The target was ribosomal silencing factor RsfS from a Clostridiales bacterium.

Target sequence: MNEAISRGYNDNEQYAKLPSLSGTSPQELAEALRDILDQKKGRDIRVLFVADKTPIADYFVLCTGTSTTQIKGLTDELEYRTGLRGLPPLVIEGRGNGSWVLLDFGSVIVHIFSQQAREFYNLDKLYGPAEAENITETDTKAEETK

Starting binder: GISREILKSDLQIVLHPLKPGITLEELKKGEINPSPEAVEYVLRYLERMIEFSRRKLREAEEEGDEEEAEFWREAVEELREIERIVERLR

The two are predicted to dock like this:
């Protein structure tokens, strides 16, 4: 059987052949991390530019997992794929917590939350852009009065 | 207002490697036993936050914005206190 013809899908071979993430720009890294989370069905994925608000990173990538099992699976997939692409996370914390896992890639920090933790910590509003199209969401959030 | 909430949120994020969701009260009690690697990573981020806050303080002083300057002065003091507490976990 010709290897080129049967060189179809294999998760390890597919991901290991992608360009290295080492040395990519912070934006390119954030987008790659977003893509991995999307492929693993993470919910409400947002890439936020935060360098103008905080010194701790250039970007946050926010994601919601629907269960502790999915949060673990999303975390494991990020670690696995980025490791194959030359940029394993510097720190992963909160794996056993089930509500908030943090993965620090240097210029980009990924936050995987339960829905409840996502709403409680509210990084979307704190670090997100001030958008004119937030009128509906802003009206709802403004009733909580901050 | 939003700067204060961001500072609080930054601290929650930065302190996460010590213990997820740790409060300042828990940190001050010192009844946690984080890895040496977690301590060093947290100290590195705290120093970045202190440097950022000092720059913001200088900018506010140069602009004559007394309210903003007082905020950042208090932020520097709080961050340095937290840094000292984390250093004791070494």
């Amino acid at each position: 059987m010709n290897e080129a013809i049967s060189r179809g899908y294999n998760d390890n071979e597919q991901y290991a052949k992608l360009p290295s993430l080492s040395g990519t720009s912070p934006q390119e890294l954030a987008e790659a991390l977003r893509d991995i989370l999307d492929q693993k069905k993470g919910r409400d994925i947002r890439v936020l530019f935060v360098a103008d608000k905080t010194p701790i990173a250039d970007y946050f990538v926010l994601c919601t997992g629907t269960s502790t099992t999915q949060i673990k699976g999303l975390t494991d997939e990020l670690e696995y794929r980025t490791g194959l692409r030359g940029l394993p996370p510097l720190v992963i914390e909160g794996r056993g917590n089930g509500s908030w896992v943090l993965l620090d890639f240097g210029s980009v920090i990924v936050h995987i939350f339960s829905q409840q933790a996502r709403e409680f910590y509210n990084l979307d509003k704190l670090y997100g852009p001030a958008e004119a199209e937030n009128i509906t969401e802003t009206d709802t959030k403004a009733e909580e009065t901050k | 207002g939003i700067s204060r909430e961001i500072l609080k949120s930054d601290l929650q994020i930065v302190l996460h490697p010590l213990k997820p969701g740790i409060t300042l009260e828990e940190l001050k009690k010192g009844e946690i036993n984080p890895s040496p690697e977690a301590v060093e990573y947290v100290l590195r981020y705290l120093e970045r936050m202190i440097e950022f806050s000092r720059r913001k303080l200088r900018e506010a002083e140069e602009e004559g914005d007394e309210e903003e300057a007082e905020f950042w002065r208090e932020a520097v003091e709080e961050l340095r206190e937290i840094e000292r507490i984390v250093e004791r976990l070494r």

All structures and effects described here were predicted by computer, not measured.

The first mutant of the binder was S9→D + R48→H. In helix 1, S9 hydrogen-bonded to target Y127, while R48 in helix 3 grazed target P55 and I56. The pair was predicted to be strongly deleterious relative to the starting design, the initial baseline. No reliable binding mode emerged. Burying a charge against Y127 may have been costly, but neither substitution was isolated.

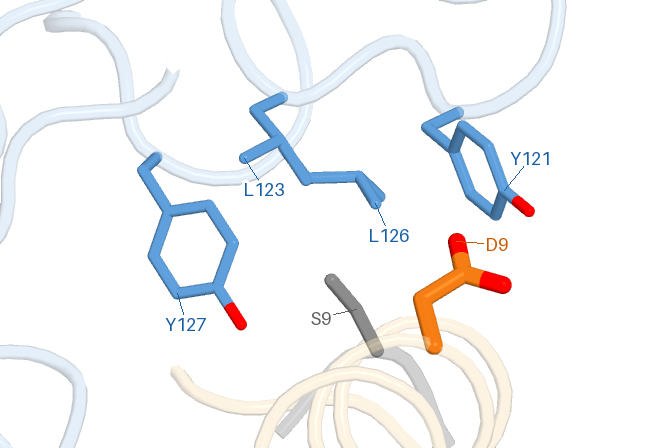
S9→D on the earlier pose, with the old side chain gray, the new one orange, and target Y121, L123, L126 and Y127 blue. Only one of the repeated predictions is pictured each time, with dashes for its possible hydrogen bonds; the description keeps to bonds found in a majority of the models.

S3→P altered a helix 1 residue with no stable target contact. The predicted effect was neutral, and the baseline was retained. Proline also stayed clear of the target, and was probably tolerated because a helix's first turn accommodates its ring.

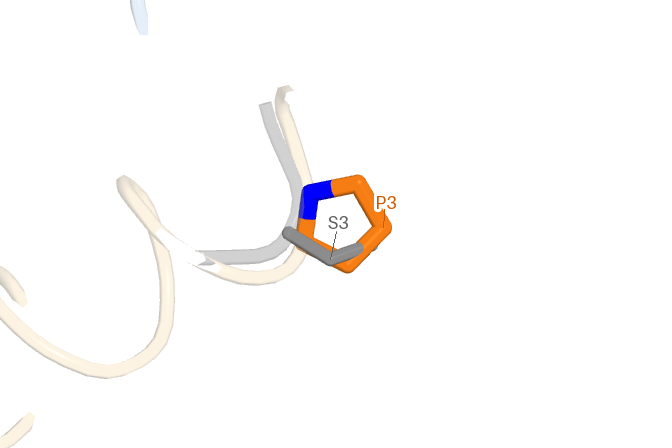
S3→P, with no target residue near enough to draw.

I6→D + R48→Y replaced a helix 1 isoleucine resting against target K53 and Y127, along with the peripheral arginine. This mutant underperformed severely in silico. The binder adopted another pose, with D6 against target S99 and Y48 skimming target F120, Y121, N122 and K125. Losing a hydrophobic anchor may have contributed.

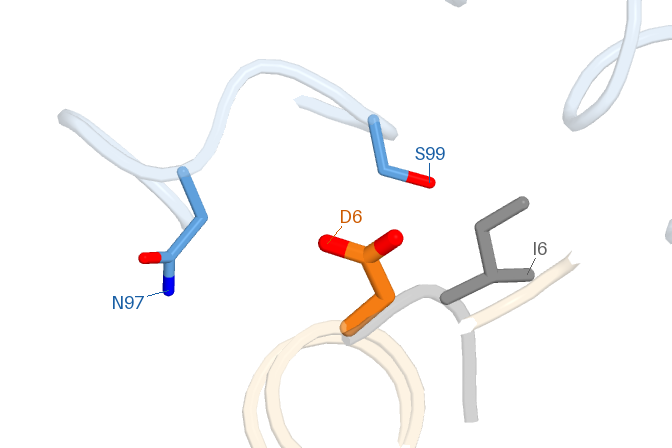
I6→D near target N97 and S99, with the old binder superimposed on the new pose.

S9→I removed the hydroxyl that bonded to target Y127. It was expected to reduce affinity sharply. Isoleucine contacted target L126 and Y127 without a hydrogen bond, and its branched side chain was possibly too bulky there.

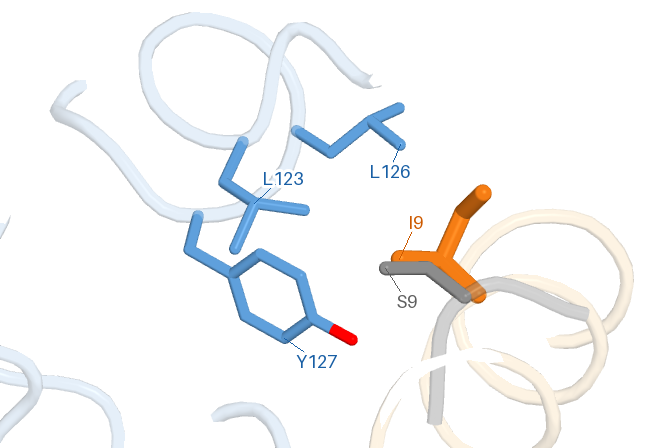
S9→I beside target L123, L126 and Y127.

E5→Y + D10→P changed two helix 1 residues: E5 lay against target L126, and D10 hydrogen-bonded to target T54 and Y127. The prediction was strongly deleterious, and the binder could not be placed reliably. Proline cannot supply aspartate's side-chain bonds and probably distorted the helix, although tyrosine may also have contributed.

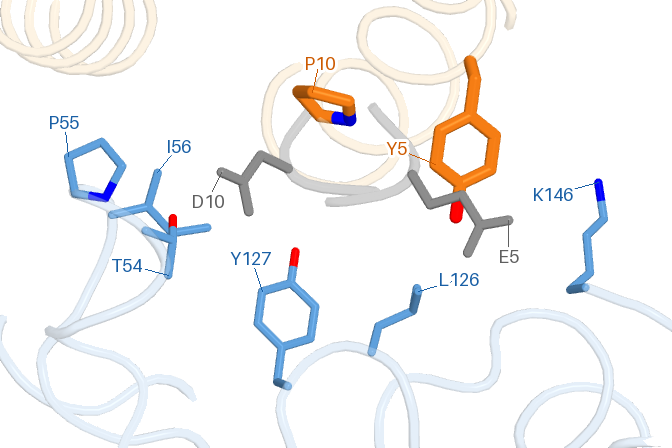
E5→Y + D10→P on the earlier pose, with target T54, P55, I56, L126, Y127 and K146.

I13→V + P17→G shrank two helix 1 residues. I13 sat among target I56, F60, W100, H111, L123 and Y127, and P17 met target E93. The mutant matched the baseline in silico and was not adopted. Valine retained I56, W100 and H111, while glycine scarcely reached E93. Partial filling of the pocket apparently sufficed, unless the substitutions offset each other.

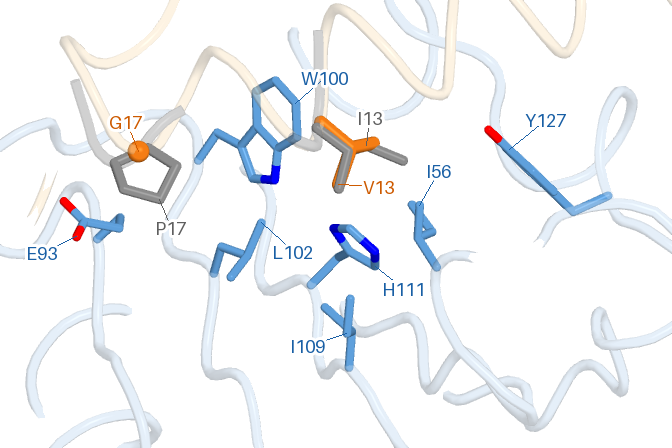
I13→V + P17→G with target I56, E93, W100, L102, I109, H111 and Y127.

G21→V modified a loop residue in marginal contact with target Y121. It was expected to reduce affinity. Valine formed no lasting contact, so the interface offered little explanation; the loop may have needed glycine's flexibility.

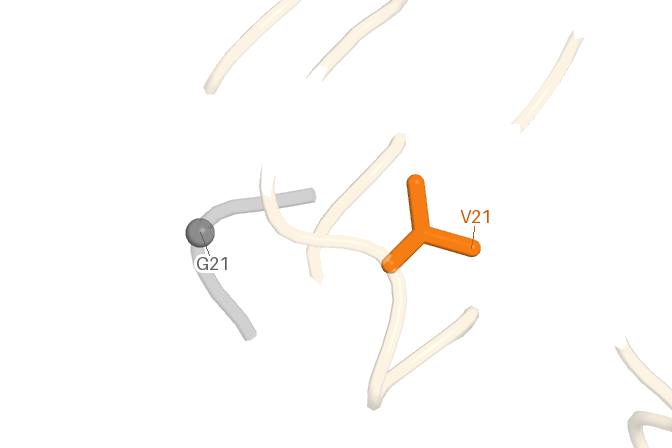
G21→V, with the old binder superimposed on the new pose and no target residue in range.

S9→G deleted the side chain that lay against target Y127 and bonded to it. This mutant outperformed the starting design in silico and became the baseline. Glycine only brushed target L126 and Y127, suggesting that small size mattered more here than the hydrogen bond.

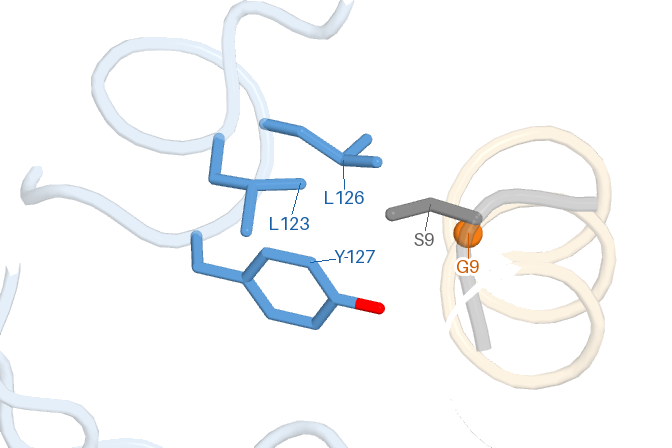
S9→G beside target L123, L126 and Y127.

In I6→M + F52→Y, the outgoing isoleucine touched target K53, L126 and Y127, and the helix 3 phenylalanine touched target P55. The pair underperformed in silico. Methionine kept K53 and Y127 but lost L126, and tyrosine gained no new partner. A looser fit at position 6 was plausible, though an effect of the added hydroxyl could not be excluded.

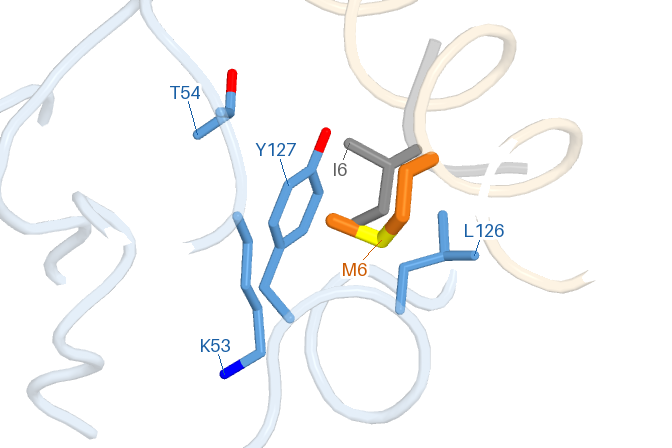
I6→M with target K53, T54, L126 and Y127.

E5→I replaced a glutamate that now only grazed target L126. A large reduction in affinity was predicted, and no dependable pose was obtained. So slight a contact did not explain the result; this position may favor a polar or helix-forming residue.

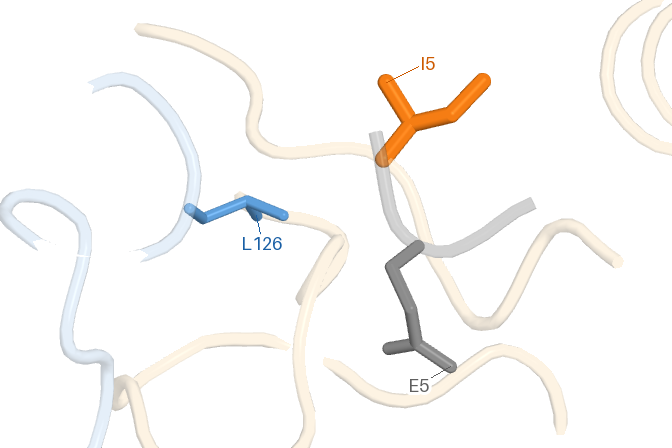
E5→I on the earlier pose, next to target L126.

D10→E + R48→K preserved both charges. D10 bonded to target T54 and Y127, whereas R48 hardly reached target P55. The mutant was predicted to be highly deleterious. Glutamate held T54 but lost the bonds to Y127, and binder I6 separated from target K53, L126 and Y127. Lysine remained peripheral, so the longer acid may have displaced helix 1, although it was not tested alone.

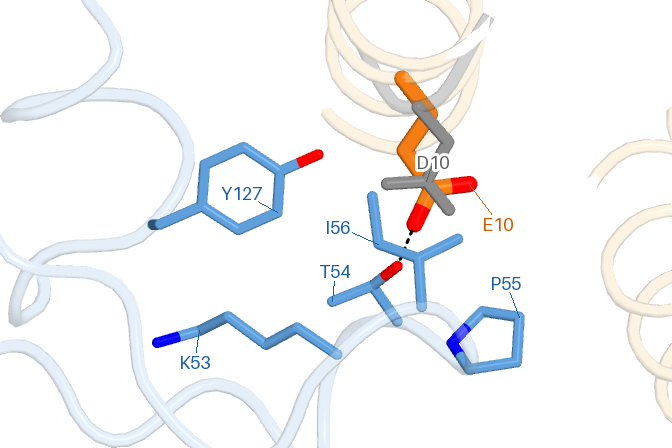
D10→E with target K53, T54, P55, I56 and Y127.

I13→W + P17→Y enlarged both the residue in the pocket around target I56, F60 and W100 and the proline beside target E93. In silico, the mutant underperformed by a wide margin. Both rings reached target L102, and tryptophan bonded to target Y127 but lost F60. Despite added helix 3 contacts with target T54 and P55, binder H16 lost target L102 and binder Y41 lost target D104, suggesting overcrowding.

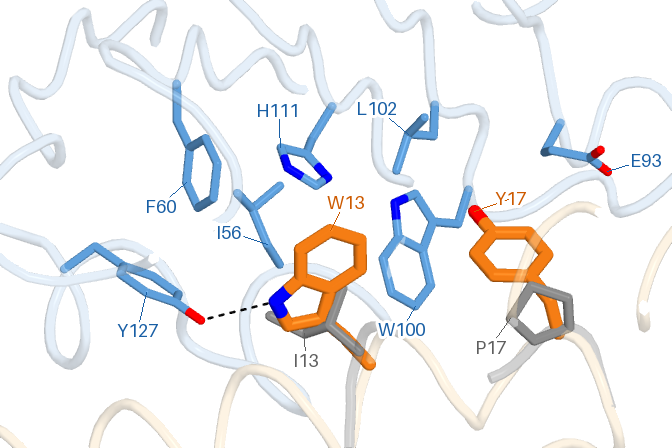
I13→W + P17→Y among target I56, F60, E93, W100, L102, H111 and Y127, with the old binder superimposed on the new pose.

G9→L added a side chain where glycine lightly touched target L126 and Y127. It was expected to reduce affinity greatly. Leucine pressed against target L123 and Y127 and, like isoleucine, probably prevented the helix from seating closely.

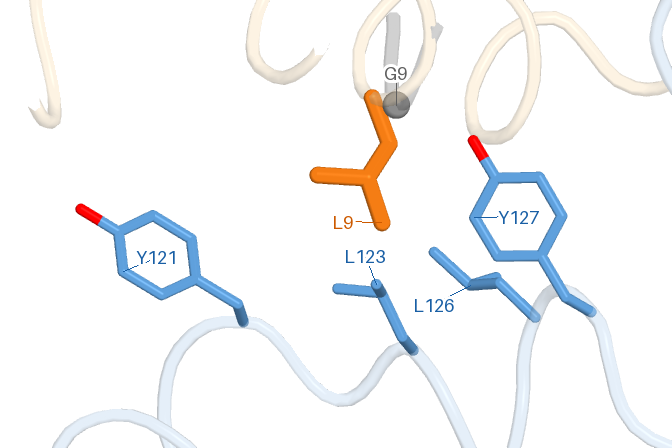
G9→L with target Y121, L123, L126 and Y127.

G9→L + Q12→V combined that substitution with replacement of a helix 1 glutamine lying against target Y121. The pair fell far below the baseline in silico. Leucine met target L123, L126 and Y127, valine met target W100, and binder E5 settled against L126. These contacts evidently failed to offset the leucine, and valine's own effect remained unclear.

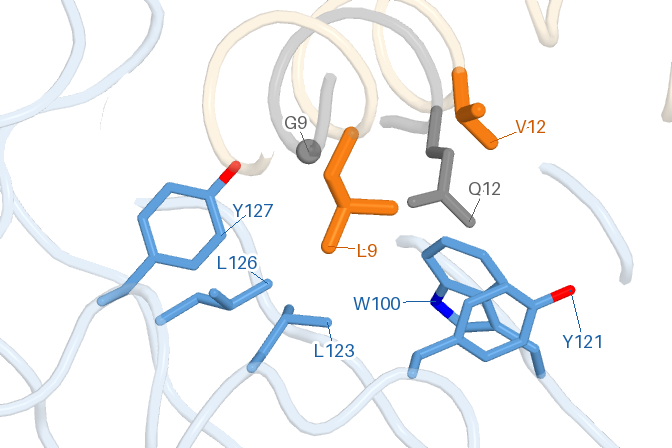
G9→L + Q12→V with target W100, Y121, L123, L126 and Y127.

H16→Y + F52→W enlarged two rings. H16, in helix 1, contacted target E93, W100 and L102, while F52 contacted only target P55. The mutant was predicted to be beneficial, and both substitutions were carried forward. Tyrosine kept histidine's partners and hydrogen-bonded to target N97 and the W100 backbone. Tryptophan spanned the target loop from D52 to P55, and binder M49 also reached P55. Either the new bonds or the broader coverage could have accounted for the gain.

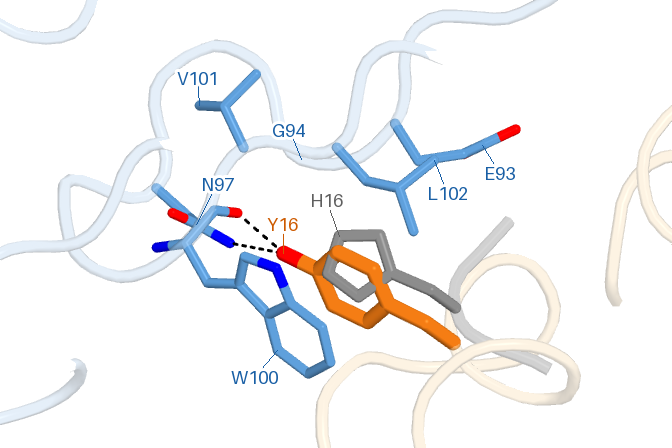
H16→Y with target E93, G94, N97, W100, V101 and L102.

G9→S + P17→M restored serine where glycine skimmed target L126 and Y127, and replaced the proline touching target E93. Expected to enhance affinity, this mutant became the baseline. Serine bonded to Y127 again, and methionine reached target L102 and D104. Binder Q12 gained target W100 and binder P20 gained target E93 and G94, while binder I13 and V14 lost target Y127 and I56, respectively. Methionine may have improved packing and relaxed the helix end, but it was not tested separately.

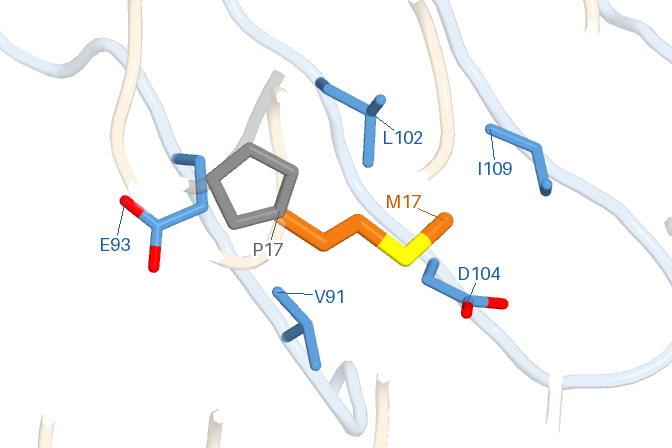
P17→M with target V91, E93, L102, D104 and I109.

Q12→E + Y41→F altered a glutamine touching target W100 and Y121, and a helix 3 tyrosine that lay on target L90 and V91 and bonded to target D104. The pair was predicted to be neutral and was not retained. Glutamate kept only Y121, and phenylalanine preserved the packing without the bond, which therefore appeared dispensable.

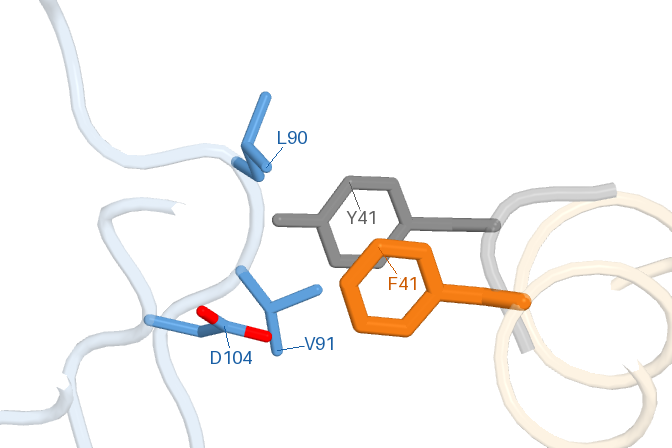
Y41→F with target L90, V91 and D104.

The best design carried H16→Y + P17→M + F52→W, with position 9 returned to serine. It far outperformed the starting design in silico, and its interface was predicted with confidence.

Final binder: GISREILKSDLQIVLYMLKPGITLEELKKGEINPSPEAVEYVLRYLERMIEWSRRKLREAEEEGDEEEAEFWREAVEELREIERIVERLR

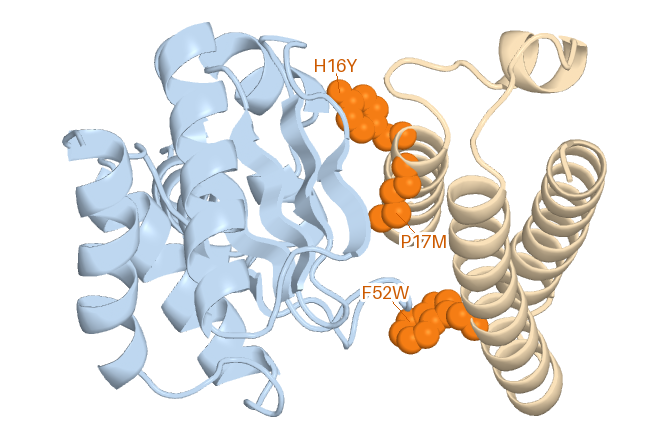
The final complex, with the target pale blue, the binder pale orange and side chains differing from the start as orange spheres.

Overall, the predictions favored a binder with helix 1 seated closely against target Y127, using isoleucine at position 6, glycine or serine at 9, and aspartate at 10 to bridge target T54 and Y127. A medium-sized aliphatic residue at 13 suited the pocket lined by target I56, W100 and H111. The preferred combinations placed tyrosine at 16, bonded to the backbone of target W100, methionine at 17 over target L102 and D104, and tryptophan at 52 across the target's D52–P55 loop. Helix 3 also supplied an aromatic ring at 41 against target L90 and V91, with binder Y45 and M49, never varied, against target I56. The predictions disfavored bulky residues at 9, isoleucine at 5 and valine at 21. On the weaker evidence of paired substitutions, they also disfavored aspartate at 6 or 9, glutamate or proline at 10, and large aromatics at 13 and 17 together.